Client: What is the target?

Consultant: It is ClpS from Bacteroidota, the adaptor of the ATP-dependent Clp protease. The site combines a helical face, neighbouring strands and the loops around them.

Client: The target sequence is: MSSTTPLKQRKAKTIAAIPFYLMVYNDDINTFDYVIKTLMEVCGHELPQATQCTYLIHYKGSCSVKEGAYHELLPIKELLFSKGLCAGLST

The starting nanobody is: QVQLQESGGGLVQAGGSLRLSCAASGHTSSIIANGWFRQAPGKEREFVGAIRVRDGRASYADSVKDRFTISRDNAKNTVYLEMNNLKPEDTAVYYCAADVYVDGGRRGPHTRDYWGQGTQVTVSS

The two are predicted to dock like this:
């Protein structure tokens, strides 16, 4: 998604896209290997990214696993949730 | 649990304007975002725009940018879609969505999307 530019640089009628963030929150059920595999399959992570996100989910409580437009993230969020992960949108 | 009800649809001539409303009821304090989608007969549902509740910023599909405006009355838990310069291709059932933070119970924290039943907008040429 596009990023916000400084106000004095924007044209009067241009509306910047708002990014949403797809979060995964820590839980007490899923193994590291399962979370890694799920992030790779659903979010398209390569192994190093999925591993790092899984570590952050565990040790920091959550990680942003994808960012994008609202409508792009909704089905991905539902798929993560259906696979047993605690997923949500954040801003 | 959240329930959404759209209203304000109807028949309008090309070039005209309509304002849709989406009133939320139930467990509304944790709504983080609202979206508008539309579906014309025989086509897939398409994104129209979304608004972030925290700061009221909105984004739009390219096809409606500069013609549609999303706003939200936080006190009434109601989101609006102001549609201007309507074209026959804007004819569709319009759905509102809300994404709601849930502190989780058995599943832990997450968000859940809720959808209204839709309101018909018909733009005649």
């Amino acid at each position: 998604m596009s990023s916000t530019t400084p106000l004095k640089q924007r044209k009067a009628k241009t509306i910047a896209a708002i990014p949403f963030y797809l979060m995964v929150y820590n839980d007490d059920i899923n193994t590291f290997d399962y979370v890694i595999k799920t992030l790779m399959e659903v979010c398209g992570h390569e192994l190093p990214q999925a591993t790092q996100c899984t570590y952050l989910i565990h040790y920091k409580g959550s990680c942003s696993v994808k960012e994008g437009a609202y409508h792009e993230l909704l089905p991905i969020k539902e798929l993560l949730f259906s696979k047993g992960l605690c997923a949500g949108l954040s801003t | 649990q959240v329930q959404l009800q759209e209203s304000g649809g109807g028949l309008v001539q090309a070039g005209g304007s309509l304002r849709l409303s989406c009133a939320a009821s139930g467990h509304t304090s944790s709504i983080i975002a609202n979206g508008w989608f539309r579906q014309a007969p025989g086509k897939e549902r398409e994104f129209v725009g979304a608004i972030r509740v925290r700061d009221g910023r909105a984004s739009y599909a390219d096809s409606v940018k500069d013609r549609f405006t999303i706003s939200r009355d936080n006190a009434k838990n109601t989101v609006y879609l102001e549609m201007n310069n309507l074209k026959p291709e804007d004819t569709a059932v319009y759905y509102c969505a809300a994404d709601v933070y849930v502190d989780g119970g058995r599943r832990g924290p997450h968000t859940r999307d809720y959808w209204g039943q839709g309101t018909q907008v018909t733009v005649s040429s």

Consultant: Numbering runs sequentially along each chain, with no antibody scheme. Every structure and binding effect here comes from computation, not measurement. Each step is compared with the reference, the best design so far.

Client: What does the swap A98Q in CDR3 do?

Consultant: It is predicted to weaken binding greatly. The binder's Ala98 only grazes the target's Tyr70, and with glutamine no reliable complex emerges. A long polar side chain may not fit at the base of this loop.

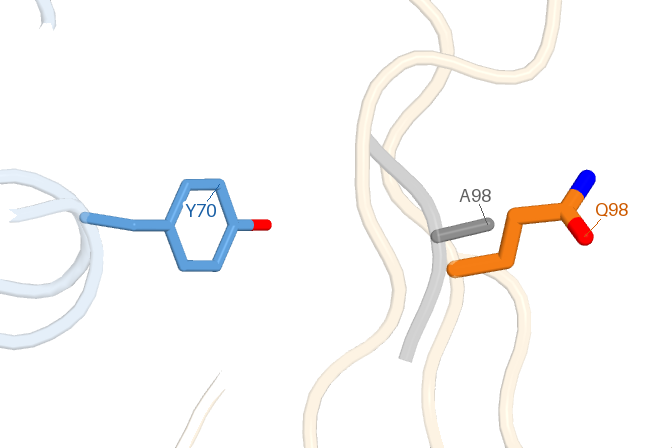
A98Q beside Tyr70, with the old side chain gray, the new one orange and target residues blue. These views use one predicted model apiece and draw its polar contacts as dashes; the discussion ignores those that don't recur across predictions.

Client: And R52G with S59G, in CDR2?

Consultant: Predicted binding weakens sharply. The binder's Arg52 rests against the target's Thr91, and Ser59 against its Ala17. With glycines, the placement becomes uncertain. Removing side chains and loosening the backbone could both hurt, but the swaps cannot be separated.

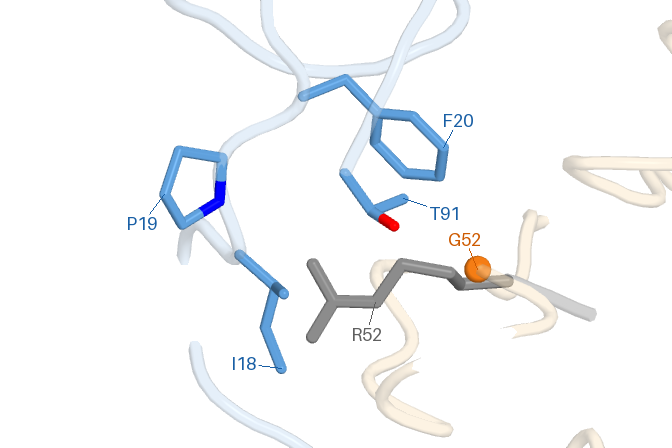
R52G with target residues Ile18, Pro19, Phe20 and Thr91.

Client: What about R107M with T111Y, in CDR3?

Consultant: The pair is predicted to weaken binding severely. The binder's Arg107 lies against the target's Phe81 and hydrogen-bonds to its backbone. Thr111 touches the target's Gly88 and bonds through its own backbone to Lys77 and the Ala87 backbone, with another hydrogen bond to the Leu89 backbone. The variant has no dependable pose. Methionine lacks arginine's donors, and tyrosine may crowd the strand.

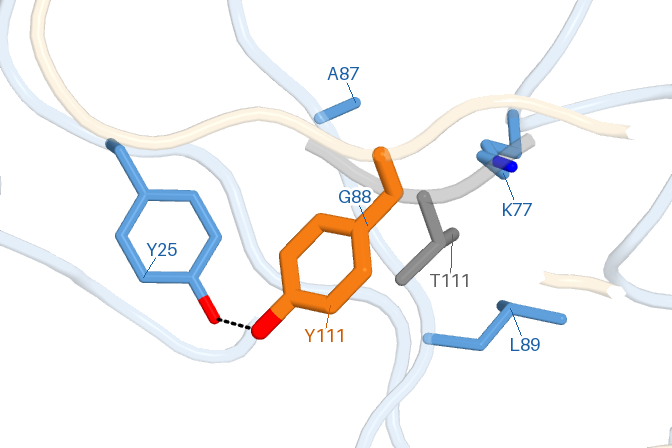
T111Y with target residues Tyr25, Lys77, Ala87, Gly88 and Leu89.

Client: How does A58T in CDR2 fare?

Consultant: It is predicted to weaken binding. The binder's Ala58 just brushes the target's Ile15, Ala16 and Ile18. Threonine leaves the docking uncertain, perhaps because its branched side chain disturbs CDR2.

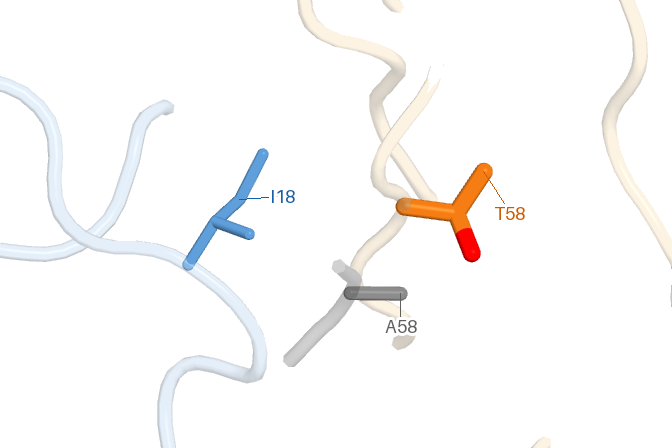
A58T beside the target's Ile18.

Client: And G108L in CDR3?

Consultant: Much weaker binding is predicted. The binder's Gly108 skims the target's Cys86, and the leucine variant finds no convincing position. The loop may need glycine's small size or backbone freedom.

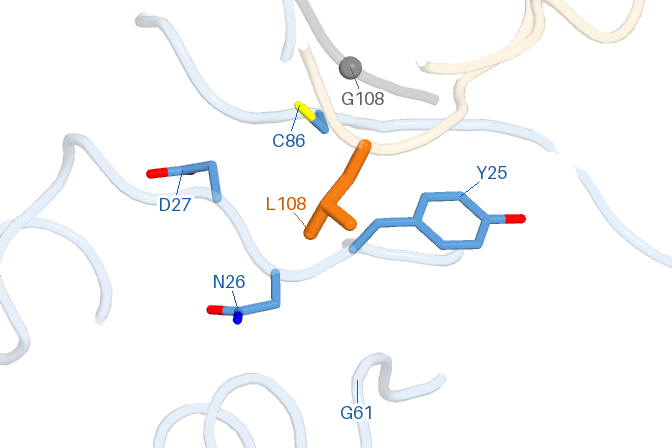
G108L laid onto the earlier design's pose, near the target's Tyr25, Asn26, Asp27, Gly61 and Cys86.

Client: What happens with I32L in CDR1?

Consultant: This swap is predicted to weaken binding considerably. The binder's Ile32 makes a hydrophobic contact with the target's Leu89, while leucine yields no trustworthy complex. The two are equal in size, so the position of the branch probably matters.

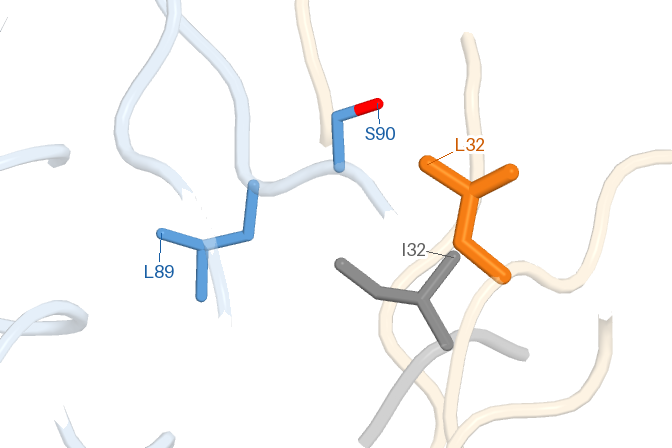
I32L with the target's Leu89 and Ser90.

Client: And A58V?

Consultant: Predicted binding weakens greatly. Alanine's light touch on the target's Ile15, Ala16 and Ile18 again gives way to an unresolved pose. Valine and threonine both branch next to the backbone, which suggests a problem of shape more than polarity.

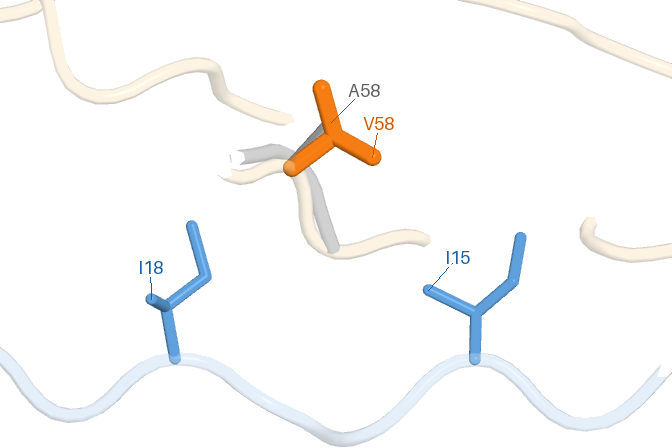
A58V laid onto the earlier design's pose, near the target's Ile15 and Ile18.

Client: What about R52N with D99E?

Consultant: Together they are predicted to strengthen binding, and this becomes the reference. The binder's Asn52 still touches the target's Thr91. Glu99 keeps aspartate's salt bridge to the target's Lys77 and contact with Leu89, and its extra length reaches Tyr70. That may offset the loss of the binder's Arg54 hydrogen bond to Thr91 and Asp113 contact with Leu74, though neither swap is isolated.

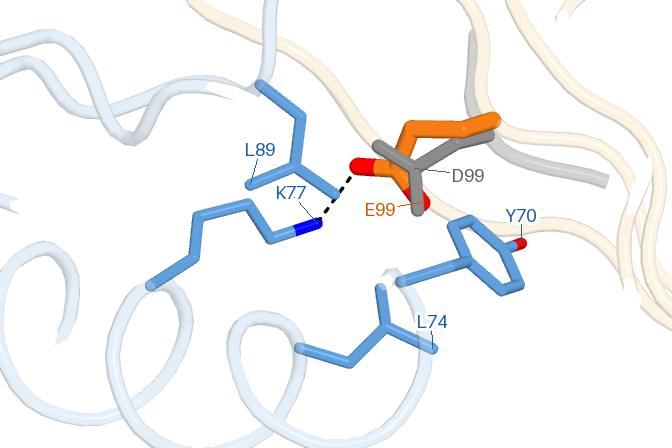
D99E with target residues Tyr70, Leu74, Lys77 and Leu89.

Client: How about R107K with T111R?

Consultant: This step is predicted to weaken binding heavily. The reference has Arg107 against the target's Phe81 and Thr111 bonded along the Ala87 to Leu89 strand, but the variant cannot be placed reliably. Lysine lacks arginine's flat tip, and Arg111 would bring bulk and positive charge near the target's Lys77. Either could be responsible.

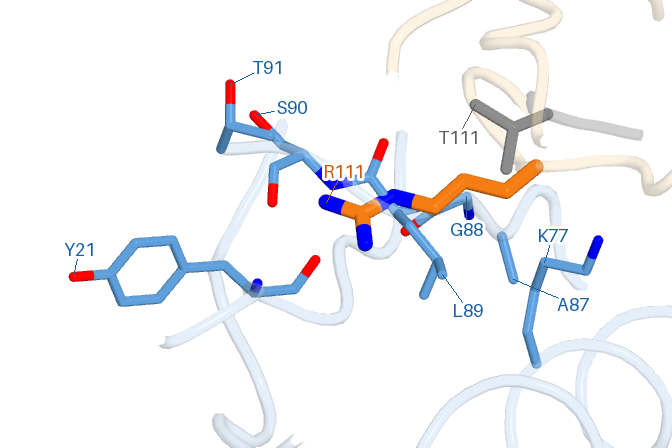
T111R laid onto the earlier design's pose, near the target's Tyr21, Lys77 and Ala87 through Thr91.

Client: And R54K with P109R?

Consultant: Stronger binding is predicted, so both swaps enter the reference. The binder's Arg54 only grazes the target's Thr91, and Lys54 holds no lasting contact. Arg109 keeps proline's contact with the target's Tyr25 and adds a hydrogen bond to the Gly61 backbone, which proline cannot donate. That is a plausible source of the gain, but the swaps come together.

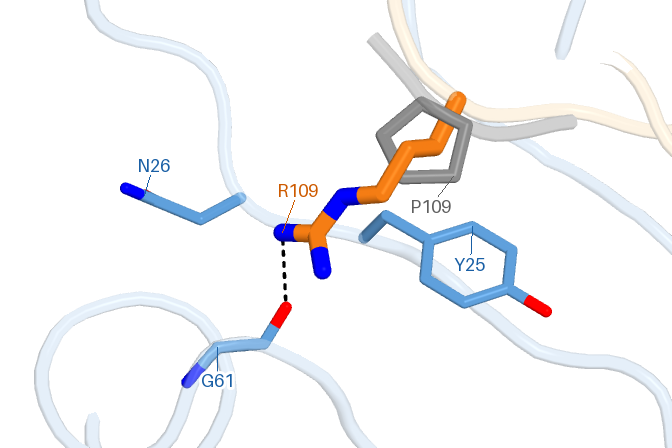
P109R with the target's Tyr25, Asn26 and Gly61.

Client: What does N52R do?

Consultant: Restoring arginine is predicted to strengthen binding, making this the reference. Asn52 touches only the target's Thr91, whereas Arg52 also lies against Ile18 and Phe20 and hydrogen-bonds to the Pro19 backbone. A long hydrocarbon stem with a polar tip seems to suit this patch, even though the binder's Glu99 loses touch with Tyr70.

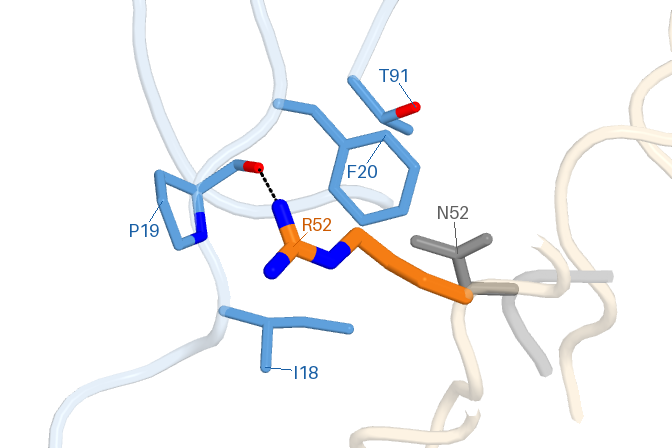
N52R with target residues Ile18, Pro19, Phe20 and Thr91.

Client: And R107Y with T111N?

Consultant: They are predicted to weaken binding drastically. The binder's Arg107 now bonds to the target's backbone at Phe81 and Leu85, while Thr111 holds the strand as before. No credible pose survives the swaps. Tyrosine may be unable to reproduce arginine's bonds, and asparagine lacks threonine's strand-favoring branch.

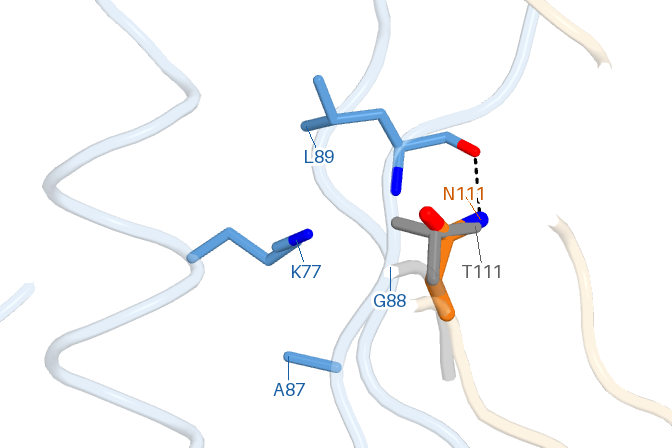
T111N with the target's Lys77, Ala87, Gly88 and Leu89.

Client: What of R109G with R112I?

Consultant: Predicted binding is far weaker. The binder's Arg109 rests on the target's Tyr25, whereas glycine merely skims Tyr25 and Cys86. Position 112 hardly meets the target's Lys77 either way. The binder's Tyr101 settles against Tyr25, but Arg107 loses its hold on Phe81, suggesting that the loop shifts.

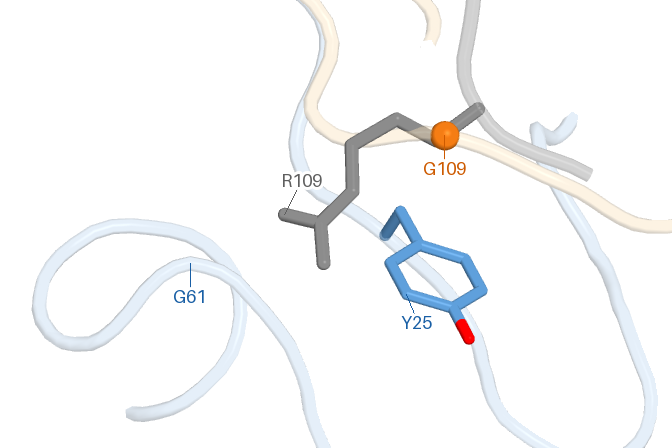
R109G with the target's Tyr25 and Gly61.

Client: And R52Y?

Consultant: It is predicted to weaken binding substantially. Tyrosine keeps contact with the target's Phe20 but trades Ile18, Thr91 and the Pro19 hydrogen bond for Ile15 and Tyr70. The nanobody docks differently, so a rigid ring apparently cannot fit as arginine does.

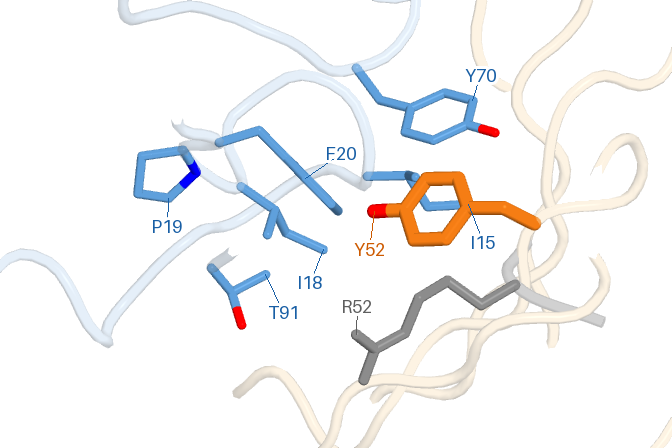
R52Y with target residues Ile15, Ile18, Pro19, Phe20, Tyr70 and Thr91.

Client: How does E99T fare?

Consultant: This swap is predicted to strengthen binding and gives a new reference. The binder's Thr99 gives up glutamate's salt bridge to the target's Lys77 and contact with Leu89, and hydrogen-bonds to Tyr70 instead. The binder's Arg107 gains contact with Gly84, and Thr111 with Leu89. A compact polar residue may let CDR3 seat more closely, while Asp113 still pairs with Lys77.

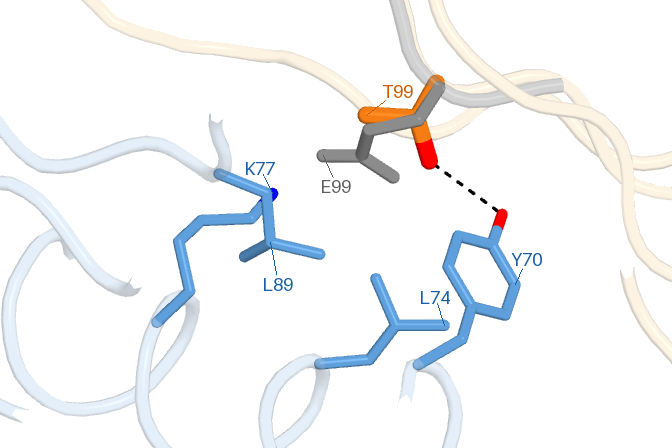
E99T with the target's Tyr70, Leu74, Lys77 and Leu89.

Client: What about Y101V with R107H?

Consultant: The pair is predicted to weaken binding markedly. The binder's Tyr101 only brushes the target's Tyr25, while Arg107 engages Phe81, Gly84 and Leu85. Neither replacement maintains any contact, and the binder's Arg109 loses its bond to Gly61. Histidine may be too short, though valine could also unsettle the loop.

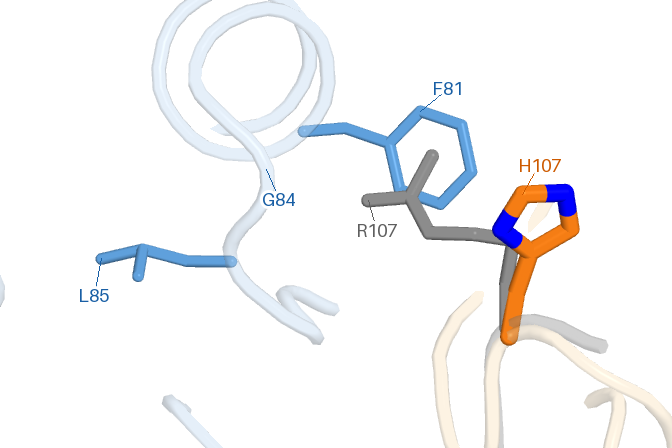
R107H with the target's Phe81, Gly84 and Leu85.

Client: And Y101D alone?

Consultant: Much weaker binding is predicted. Aspartate loses the faint contact with the target's Tyr25. The binder's Arg107 also loses Gly84 and its bond to Leu85, and Arg109 its bond to Gly61. Tyr101 therefore probably helps by supporting the shape of CDR3.

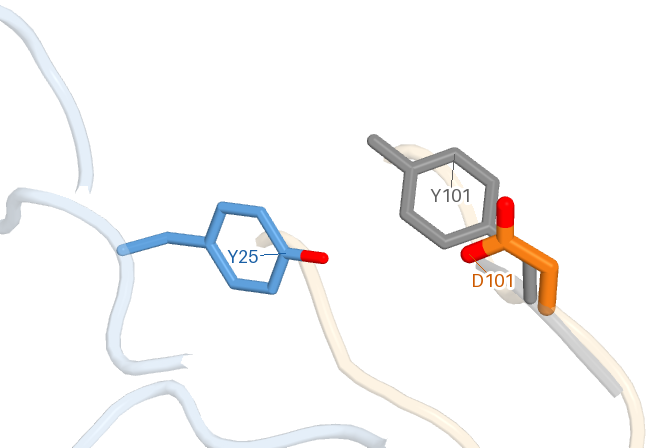
Y101D beside the target's Tyr25.

Client: What does D113W do?

Consultant: It is predicted to weaken binding severely. The binder's Asp113 forms a salt bridge with the target's Lys77, despite the like charge of nearby Glu78. Tryptophan leaves the complex ill-defined, so any relief from repulsion seems outweighed by the lost pairing or added bulk.

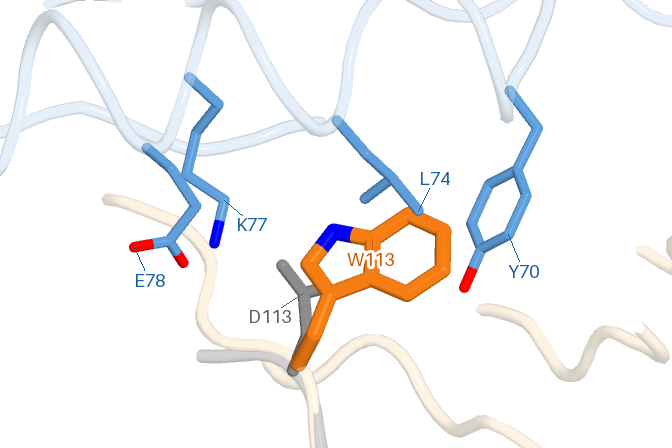
D113W laid onto the earlier design's pose, near the target's Tyr70, Leu74, Lys77 and Glu78.

Client: And H110Y?

Consultant: Predicted binding weakens. Both rings lie against the target's Phe81, but the binder's Arg107 loses its Phe81 hydrogen bond and Gly84 contact, and Ser59 parts from the target's Ile18. The larger ring may nudge the nanobody out of place.

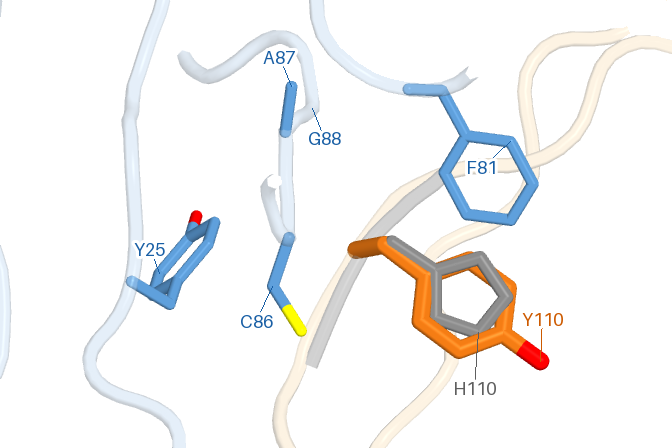
H110Y with target residues Tyr25, Phe81, Cys86, Ala87 and Gly88.

Client: Which design is best overall?

Consultant: The reference reached with E99T, which is predicted to bind far more strongly than the start and has a confidently modelled interface. Its net swaps are R54K, D99T and P109R, and in this model Lys54 does touch the target's Thr91 and hydrogen-bond to its backbone. Its sequence is: QVQLQESGGGLVQAGGSLRLSCAASGHTSSIIANGWFRQAPGKEREFVGAIRVKDGRASYADSVKDRFTISRDNAKNTVYLEMNNLKPEDTAVYYCAATVYVDGGRRGRHTRDYWGQGTQVTVSS

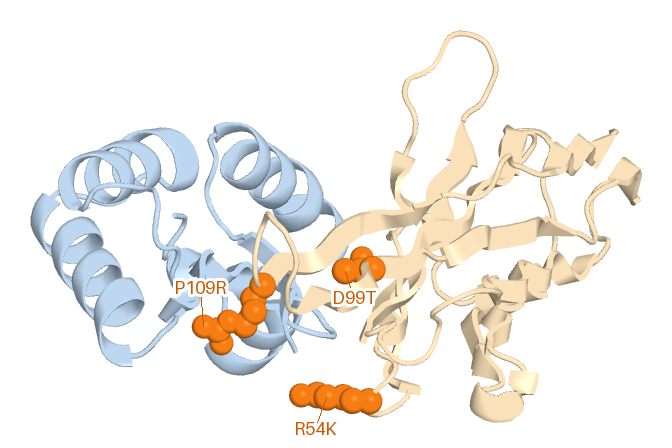
The final complex, with the target pale blue, the binder pale orange and side chains differing from the start as orange spheres.

Client: So what does this target want from a binder?

Consultant: The predictions favor a CDR3 that bonds to the target's backbone: Thr111 along Ala87 to Leu89, Arg107 at Phe81 and Leu85, and Arg109 at Gly61, although none of these positions is varied alone. They favor a small hydroxyl side chain at 99 for the target's Tyr70, an acid at 113 for Lys77, and histidine over tyrosine at 110 against Phe81.

Elsewhere they favor Arg52 across the target's Ile18 to Phe20 and Ile32 against Leu89. The binder's Ala33, Phe37, Phe47 and Ala50, never varied, cover the Tyr70 and His71 patch. The predictions argue against enlarging the binder's Ala58, Ala98 or Gly108, putting a ring at 52 or 113, and removing the ring at 101, which seems to hold the loop in shape.